Designing a minibinder against a fungal cupin barrel protein

Our target is a Cupin 2 conserved barrel domain-containing protein from Nectriaceae, or possibly one domain of it. Every structure and binding effect here is predicted by computation, and none has been measured.

Target sequence: MASATNSESGPAPRKYPQVRGPGVKQILVDDEVTRVTYFKYEDGEGGGVHTHEYPHLVVMFNDGPSRSIENGQTVMLESQRMNHVLVPAGKTHEVWNESGHTQHFLEIDFKDLPK

Starting binder, 70 residues long: MSLKDMELVVDLKINPEGSEEINLDDIDPDSFRVLEFKKNDDGSVNFRFSMKTEDGQKIEFEISYKFKKK

Modelled complex:
Amino acid sequence: MASATNSESGPAPRKYPQVRGPGVKQILVDDEVTRVTYFKYEDGEGGGVHTHEYPHLVVMFNDGPSRSIENGQTVMLESQRMNHVLVPAGKTHEVWNESGHTQHFLEIDFKDLPK
Amino acid sequence: MSLKDMELVVDLKINPEGSEEINLDDIDPDSFRVLEFKKNDDGSVNFRFSMKTEDGQKIEFEISYKFKKK
Repeated sequence: MASATNSESGPAPRKYPQVRGPGVKQILVDDEVTRVTYFKYEDGEGGGVHTHEYPHLVVMFNDGPSRSIENGQTVMLESQRMNHVLVPAGKTHEVWNESGHTQHFLEIDFKDLPK
Repeated sequence: MSLKDMELVVDLKINPEGSEEINLDDIDPDSFRVLEFKKNDDGSVNFRFSMKTEDGQKIEFEISYKFKKK
């Protein structure tokens, strides 16, 4: 009778063990309308579950893939270096570097845009 | 208006020419320098910064962006 998989709306199985690492986080700009933050994660690292307060632009310096987990759904993000993506506010997700190399990226938060 | 009703225009430049093809795995995080962060009257932004690889090669980035209503 019971559907065990339905009662555990967790992330999909991972290809590799995921370890939350400390990473590197450095705020480059932070004024009343914009925040720019630099991030560095080693292969297998991620920032854990978080919710974005603002819409933001991600600028990737390195190739993917990354594993993105949101609302119990897992997708692999196959970004190419020097690509960018605009992400709306309010999403709760976690993203893990599964590329086989170090990833560096920027997040530009837009504090004054519609969410 | 929601964010999906807007278009983001982004231009990314890297100096010296060809540096966008370099594997950037070896960026020294302590080398970041903000060179310019300017919000223009038309709502566009020019953001220039530099970084160095671990072996000391300097790379400058410029990100120019503007949101437009669709």

The binder lays four strands and several loops across a largely hydrophobic surface. Its first strand runs past target Leu57, Met82, His84 and Leu86. The loop that follows lies over target Phe61, Tyr38 and Leu28, and the last strand reaches target Ile108, Phe110 and Leu113. Both chains have a Phe61, so watch whose is meant.

Mutations are always in the binder. Each variant is made from, and compared with, the best design so far, which we call the reference.

How does V10L with L12F look for binding?

Result: Unremarkable, with predicted binding about unchanged. On the first strand, Leu10 keeps valine's contact with target His84 and adds Leu57, while Phe12 keeps target Met82 and adds Val59. The larger side chains reach farther without evident benefit, and we keep the starting design.

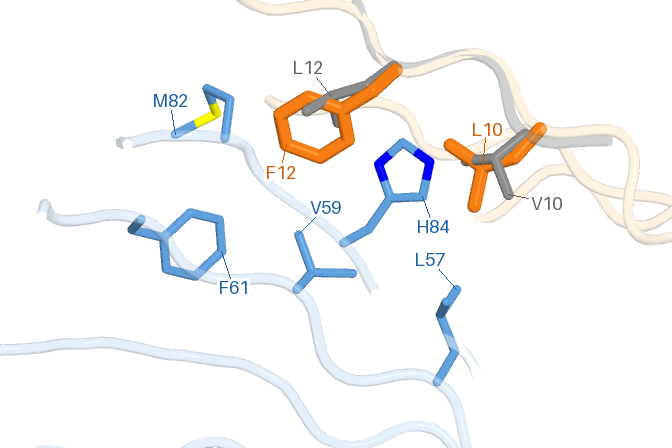
Mutations V10L and L12F by target Leu57, Val59, Phe61, Met82 and His84, with old side chains gray, new ones orange and target residues blue. Only one of the repeated predictions is pictured each time, with dashes for its possible hydrogen bonds; the description keeps to bonds found in a majority of the models.

After I14V and E20L, does the binder bind the target more or less avidly?

Result: Apparently neither, by the prediction. Shortening Ile14 takes it off target Met82, while loop residue 20, which only grazed target Arg81, now meets Met82 as a leucine. One hydrophobic contact may be replacing another.

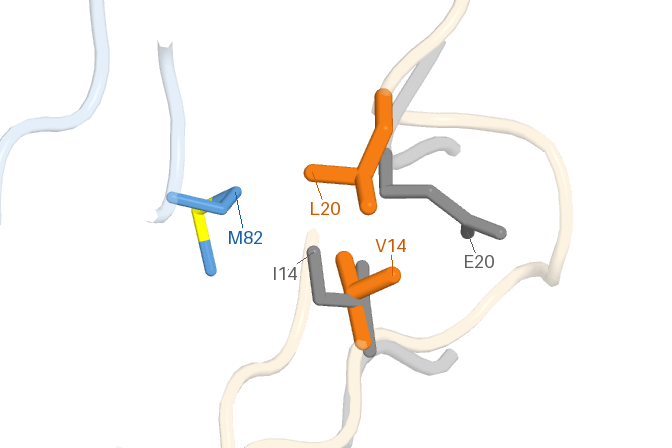
I14V and E20L beside target Met82.

Consider F49A. Does it raise, lower, or preserve binding?

Result: It preserves computed binding. Phe49, on the third strand, rests against target Phe61 and Leu106, and alanine reaches neither. Binder Leu24 and Phe47 find new contacts, which may compensate. A large interface residue need not be indispensable.

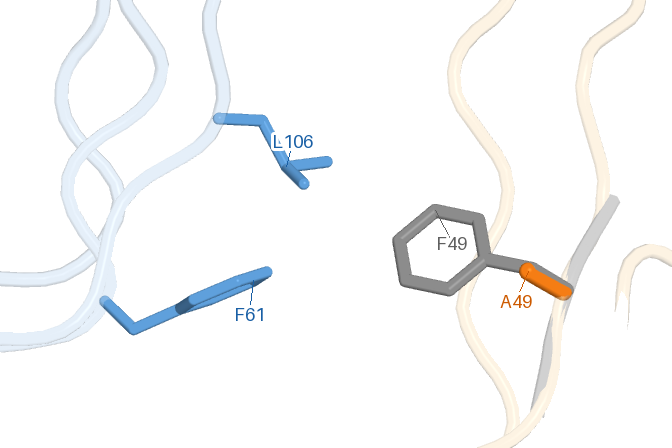
F49A with target Phe61 and Leu106.

What happens to binding in the variant with L24F and F61A?

Result: It is predicted to stay put. Alanine on the fourth strand gives up target Phe61 and Met82. In the loop, Phe24 keeps leucine's contact with target Phe61 and its backbone hydrogen bond to His104, and adds Arg81 and Met82. The new ring plausibly covers for the missing one.

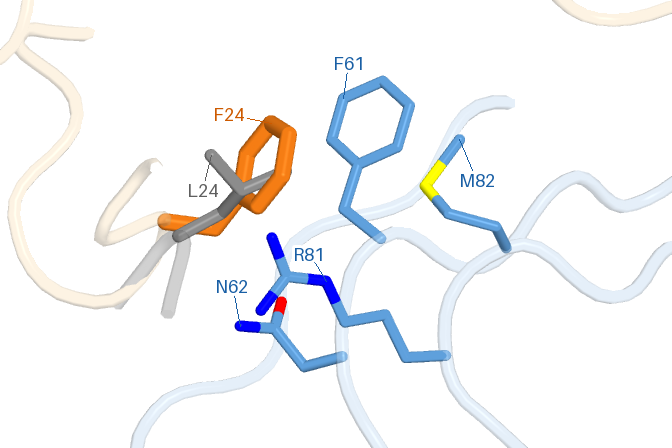
L24F among target Phe61, Asn62, Arg81 and Met82.

Is binding diminished in the F67I variant?

Result: Yes, predicted binding is diminished. Phe67, on the last strand, spans target Leu86, Phe110 and Leu113, but isoleucine retains only Leu113. Hydrophobicity alone seems insufficient here, perhaps because it takes a broad ring to bridge these residues.

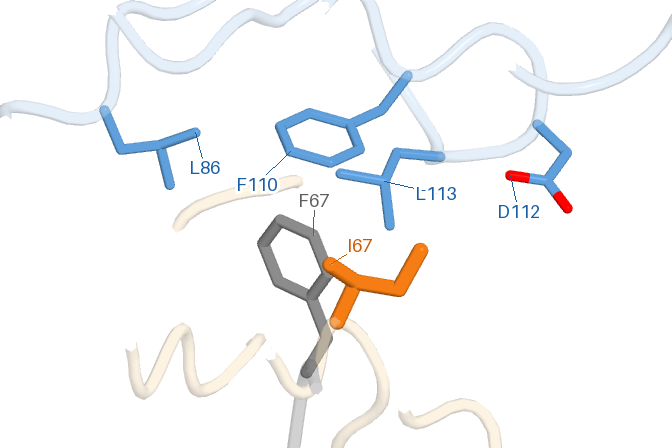
F67I near target Leu86, Phe110, Asp112 and Leu113.

Are F32Y and F47L together tolerated without loss of affinity?

Result: No, modelled affinity is lost. Yet loop residue 32 still meets target Leu28 and Tyr38, and residue 47 on the third strand still meets target Val36. Binder Leu3 slips off target Leu86, but the contacts offer no clear explanation, and we cannot blame either mutation alone.

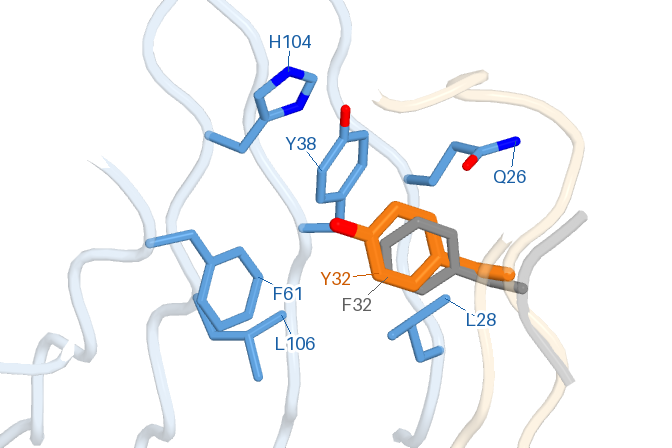
F32Y with target Gln26, Leu28, Tyr38, Phe61, His104 and Leu106.

How does V10L look when paired with K39L?

Result: Unremarkable; computed binding holds level. Leu10 again adds target Leu57 to His84. On the second strand, Lys39 only brushed target Val33, and leucine finds no lasting partner, so a greasier side chain here brings no apparent gain.

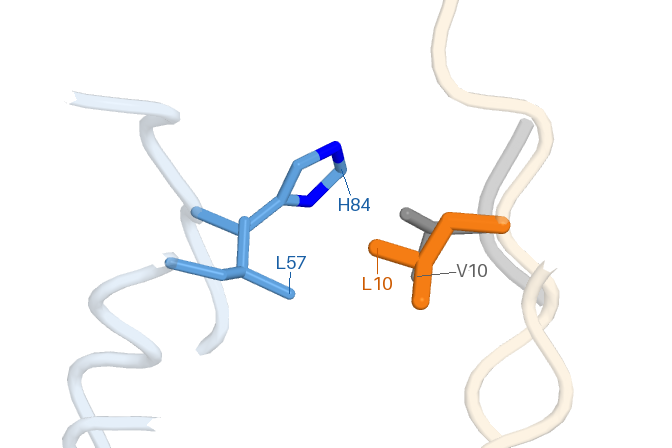
V10L beside target Leu57 and His84.

After K4S, does the binder hold the target more or less avidly?

Result: Neither, it seems, in the model. This position in the opening loop has no stable contact with the target as lysine or as serine, so its charge probably matters little.

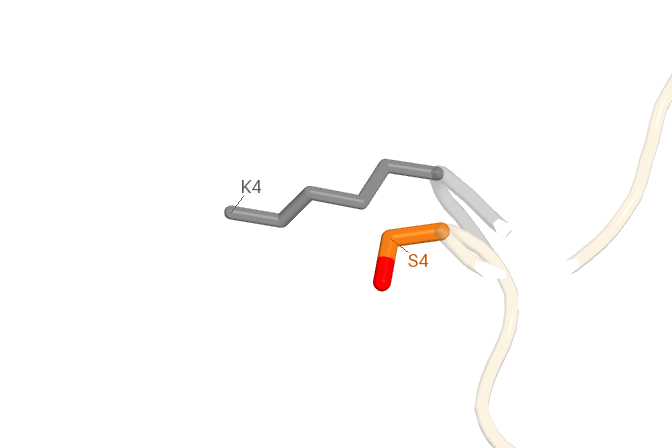
K4S, with no target residue close enough to draw.

Consider D25N. Does it raise, lower, or preserve binding?

Result: Predicted binding is preserved. Asp25 skims the target around Asn62 and His101, whereas the neutral amide hydrogen-bonds to Asn62 and rests on His101. Meanwhile the backbone of binder Leu24 switches its hydrogen bond from target His104 to Asn62. The loop seems to rearrange without net gain.

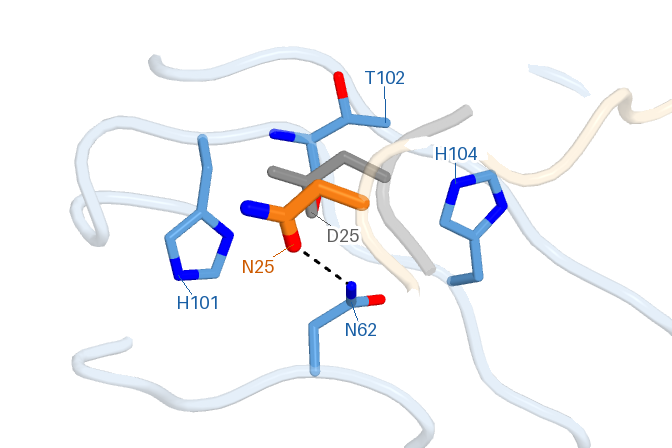
D25N near target Asn62, His101, Thr102 and His104.

What happens to binding with M1W and I27N?

Result: Predicted binding goes down. Met1 lightly touched target Pro114, and Ile27 lightly touched target Lys40 and His104; neither replacement holds a contact. Binder Leu24 also leaves target Phe61, and Pro29 leaves target Val24. A polar residue at 27 may unsettle this loop, though the tryptophan could also be responsible.

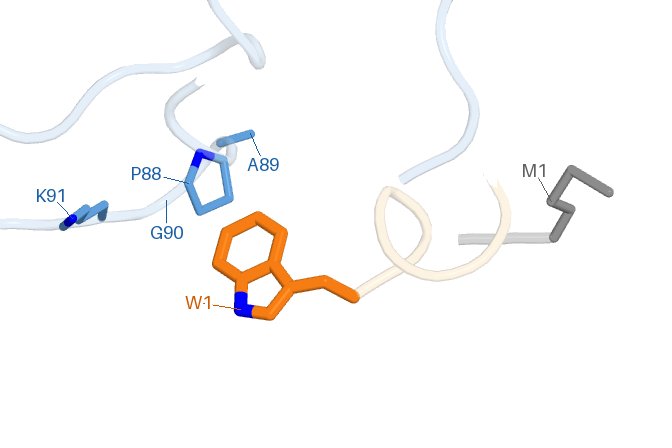
M1W near target Pro88, Ala89, Gly90 and Lys91, with the old binder laid onto the new pose.

Is binding diminished in the L3Q variant?

Result: Yes, the model has it diminished. Leu3, in the opening loop, nestles against target Pro55, Leu86 and Pro88. Glutamine stays nearby but makes only glancing contact. A polar amide is probably a poor match for this nonpolar patch.

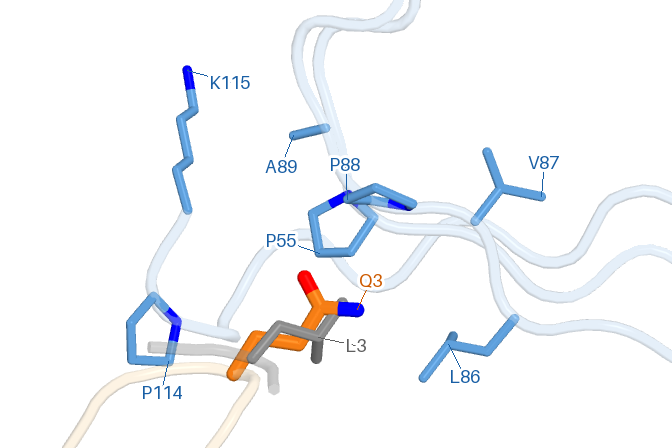
L3Q with target Pro55, Leu86, Val87, Pro88, Ala89, Pro114 and Lys115.

Are L24D and F32K tolerated without loss of affinity?

Result: No, predicted affinity falls sharply. Asp24 loses both target Phe61 and the backbone hydrogen bond to His104. Lys32 abandons target Leu28 and Tyr38 and merely grazes Gln26. Charges are costly to bury, which likely explains the loop's retreat from these residues, although we cannot apportion the damage.

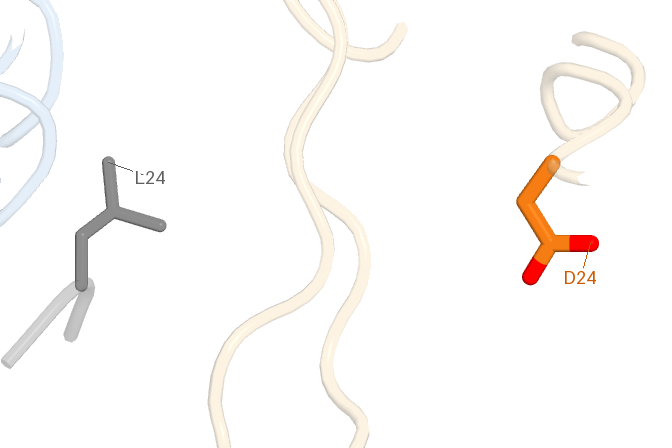
L24D, with the old binder laid onto the new pose and no target residue close enough to draw.

How does D26M with P29R look for binding?

Result: Poor; computed binding deteriorates. In the same loop, Asp26 had no firm contact, and methionine only brushes target His104. Arg29 keeps proline's contact with target Val24 but loses Tyr38. A long, charged side chain may fit badly here, though D26M could contribute.

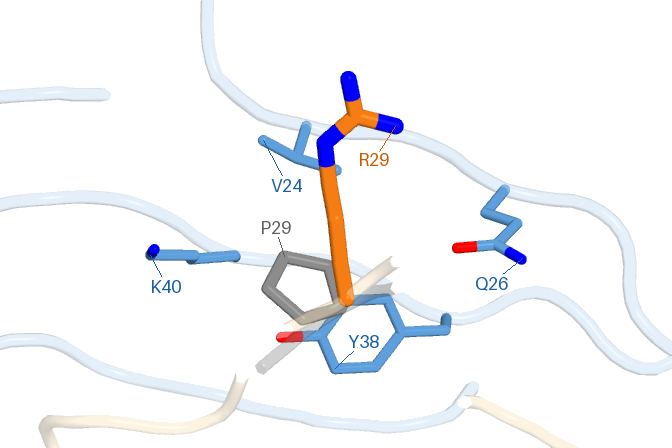
P29R near target Val24, Gln26, Tyr38 and Lys40.

After P29V alone, does the binder bind more or less avidly?

Result: Neither; predicted binding looks unchanged. Valine retains target Val24 and Tyr38, and its backbone hydrogen-bonds to target Gln26. A compact nonpolar residue seems to suffice, with no need for proline's ring.

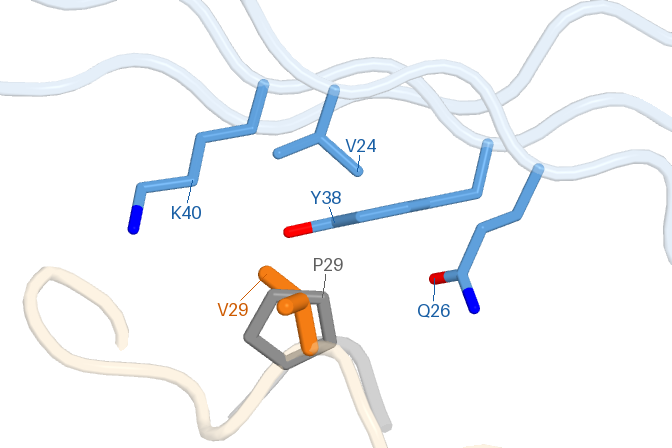
P29V near target Val24, Gln26, Tyr38 and Lys40.

Consider L8I with K39Y. Does the pair raise, lower, or preserve binding?

Result: It raises predicted binding, and this variant becomes the reference. On the first strand, Ile8 keeps target Leu57 and Leu86 and adds Phe110. Where lysine hardly reached the target, Tyr39 hydrogen-bonds to its Asp31 and Thr34 and lies against Asp31, Val33 and Pro114. Tyrosine offers a ring and a hydroxyl, both absent from the leucine tried earlier. That is an appealing explanation, but Ile8 may share the credit.

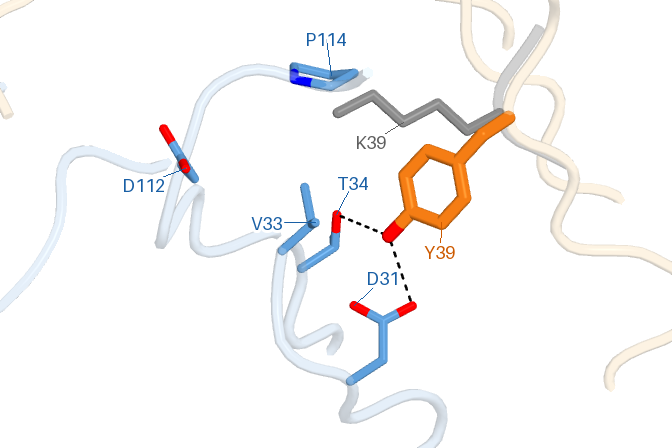
K39Y among target Asp31, Val33, Thr34, Asp112 and Pro114.

What happens to binding when M51L and F61Y are added?

Result: It likely stays put, according to the model. Leu51, on the third strand, meets target Phe61 as methionine did, and binder Tyr61 keeps target Phe61 and Met82. These conservative swaps retain their partners, and we do not carry them forward.

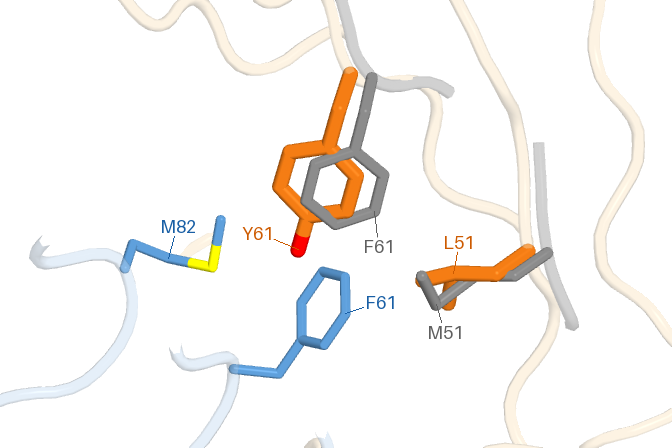
M51L and F61Y beside target Phe61 and Met82.

Is binding diminished in the F32M variant?

Result: No, predicted binding is undiminished, and the reference stays. Methionine covers target Leu28 and Tyr38 as phenylalanine does. Set beside the tyrosine and lysine variants, this suggests that nonpolar bulk matters more than aromaticity, though both of those carried another mutation.

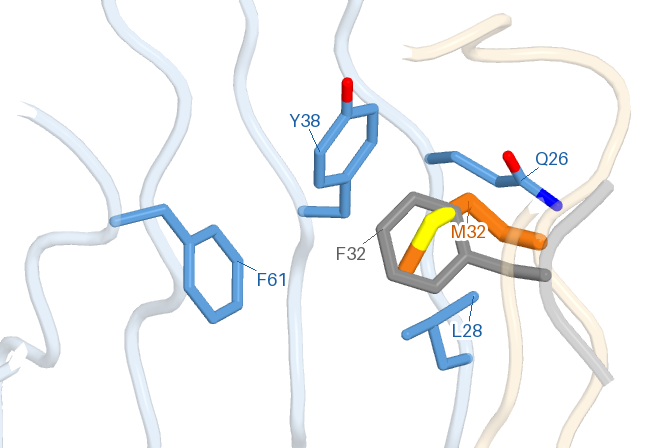
F32M with target Gln26, Leu28, Tyr38 and Phe61.

Is L12I tolerated without loss of affinity?

Result: Yes, and computed affinity even improves, so this becomes the reference. Leu12 sat against target Met82, whereas isoleucine only skims Val59, Met82 and His84. The contacts do not explain the gain. Perhaps a beta-branched side chain, which generally suits strands, steadies the binder itself.

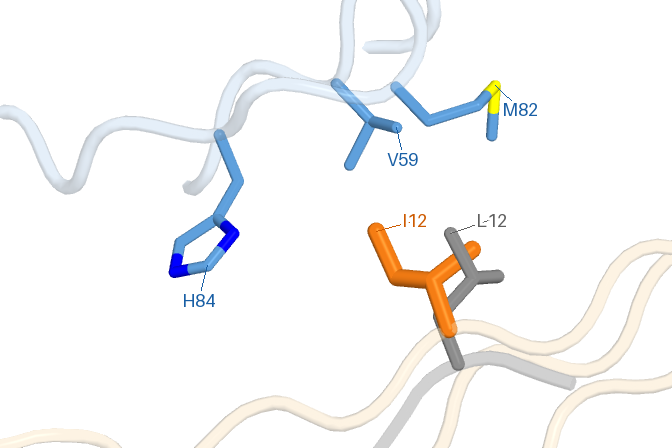
L12I near target Val59, Met82 and His84.

How does F49R with Y65L look for binding?

Result: Very poor; predicted binding deteriorates greatly. In the reference, Phe49 meets target Phe61 and Leu106, and Tyr65 on the last strand meets target Ile108 and Phe110. The variant cannot be placed reliably, so its contacts are unknown. Since alanine was tolerated at 49, losing that ring is unlikely to be the whole cause. A buried charge, the smaller residue at 65, or both may be responsible.

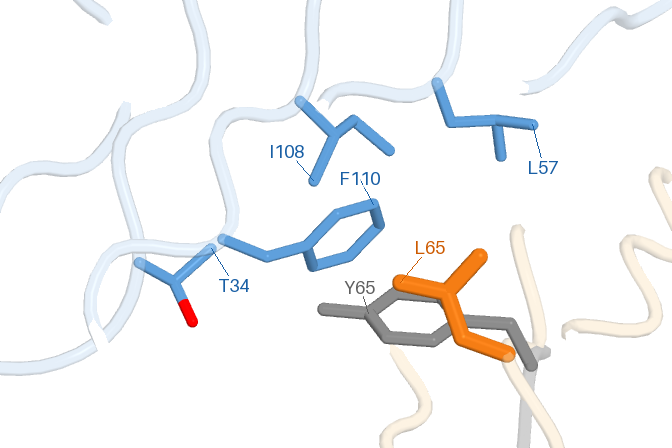
Y65L near target Thr34, Leu57, Ile108 and Phe110, with the variant laid onto the earlier design's pose.

The best design overall carries L8I, L12I and K39Y. It is predicted to bind far better than the starting design, and its interface is modelled with confidence.

Final binder: MSLKDMEIVVDIKINPEGSEEINLDDIDPDSFRVLEFKYNDDGSVNFRFSMKTEDGQKIEFEISYKFKKK

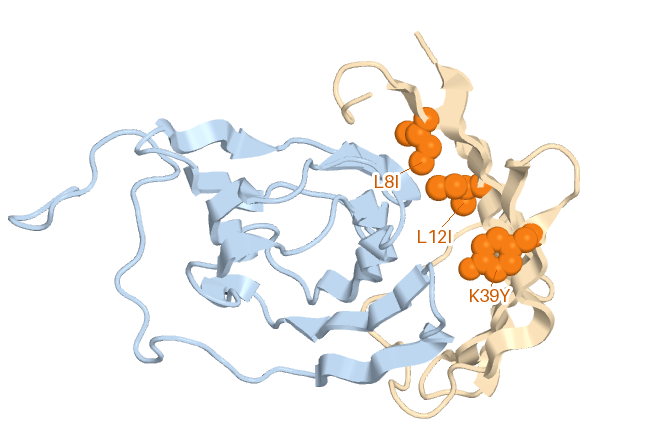
The whole final complex, with the target pale blue, the binder pale orange and side chains that differ from the start as orange spheres.

So what does this target want from a binder? The predictions favor broad nonpolar coverage with hydrogen bonds at the edge. The clearest single-mutation evidence supports leucine at binder position 3, against target Pro55, Leu86 and Pro88; phenylalanine at 67, against target Phe110 and Leu113; and isoleucine at 12. Ile8 and Tyr39 are favored as a pair, one on the hydrophobic face and the other hydrogen-bonding to target Asp31 and Thr34.

In the long loop, the predictions favor nonpolar residues over target Phe61, Tyr38 and Leu28: leucine or perhaps phenylalanine at 24, proline or valine at 29, and phenylalanine or methionine at 32. Ile27, Phe47 and Tyr65 are prudent to keep, although none was changed alone.

The predictions argue against a polar residue at 3, a smaller one at 67 and, on the evidence of paired mutations, charges at 24, 29, 32 and 49. Nor do they reward added contacts as such, since extra reach at 10 and a new hydrogen bond at 25 leave computed binding about where it was.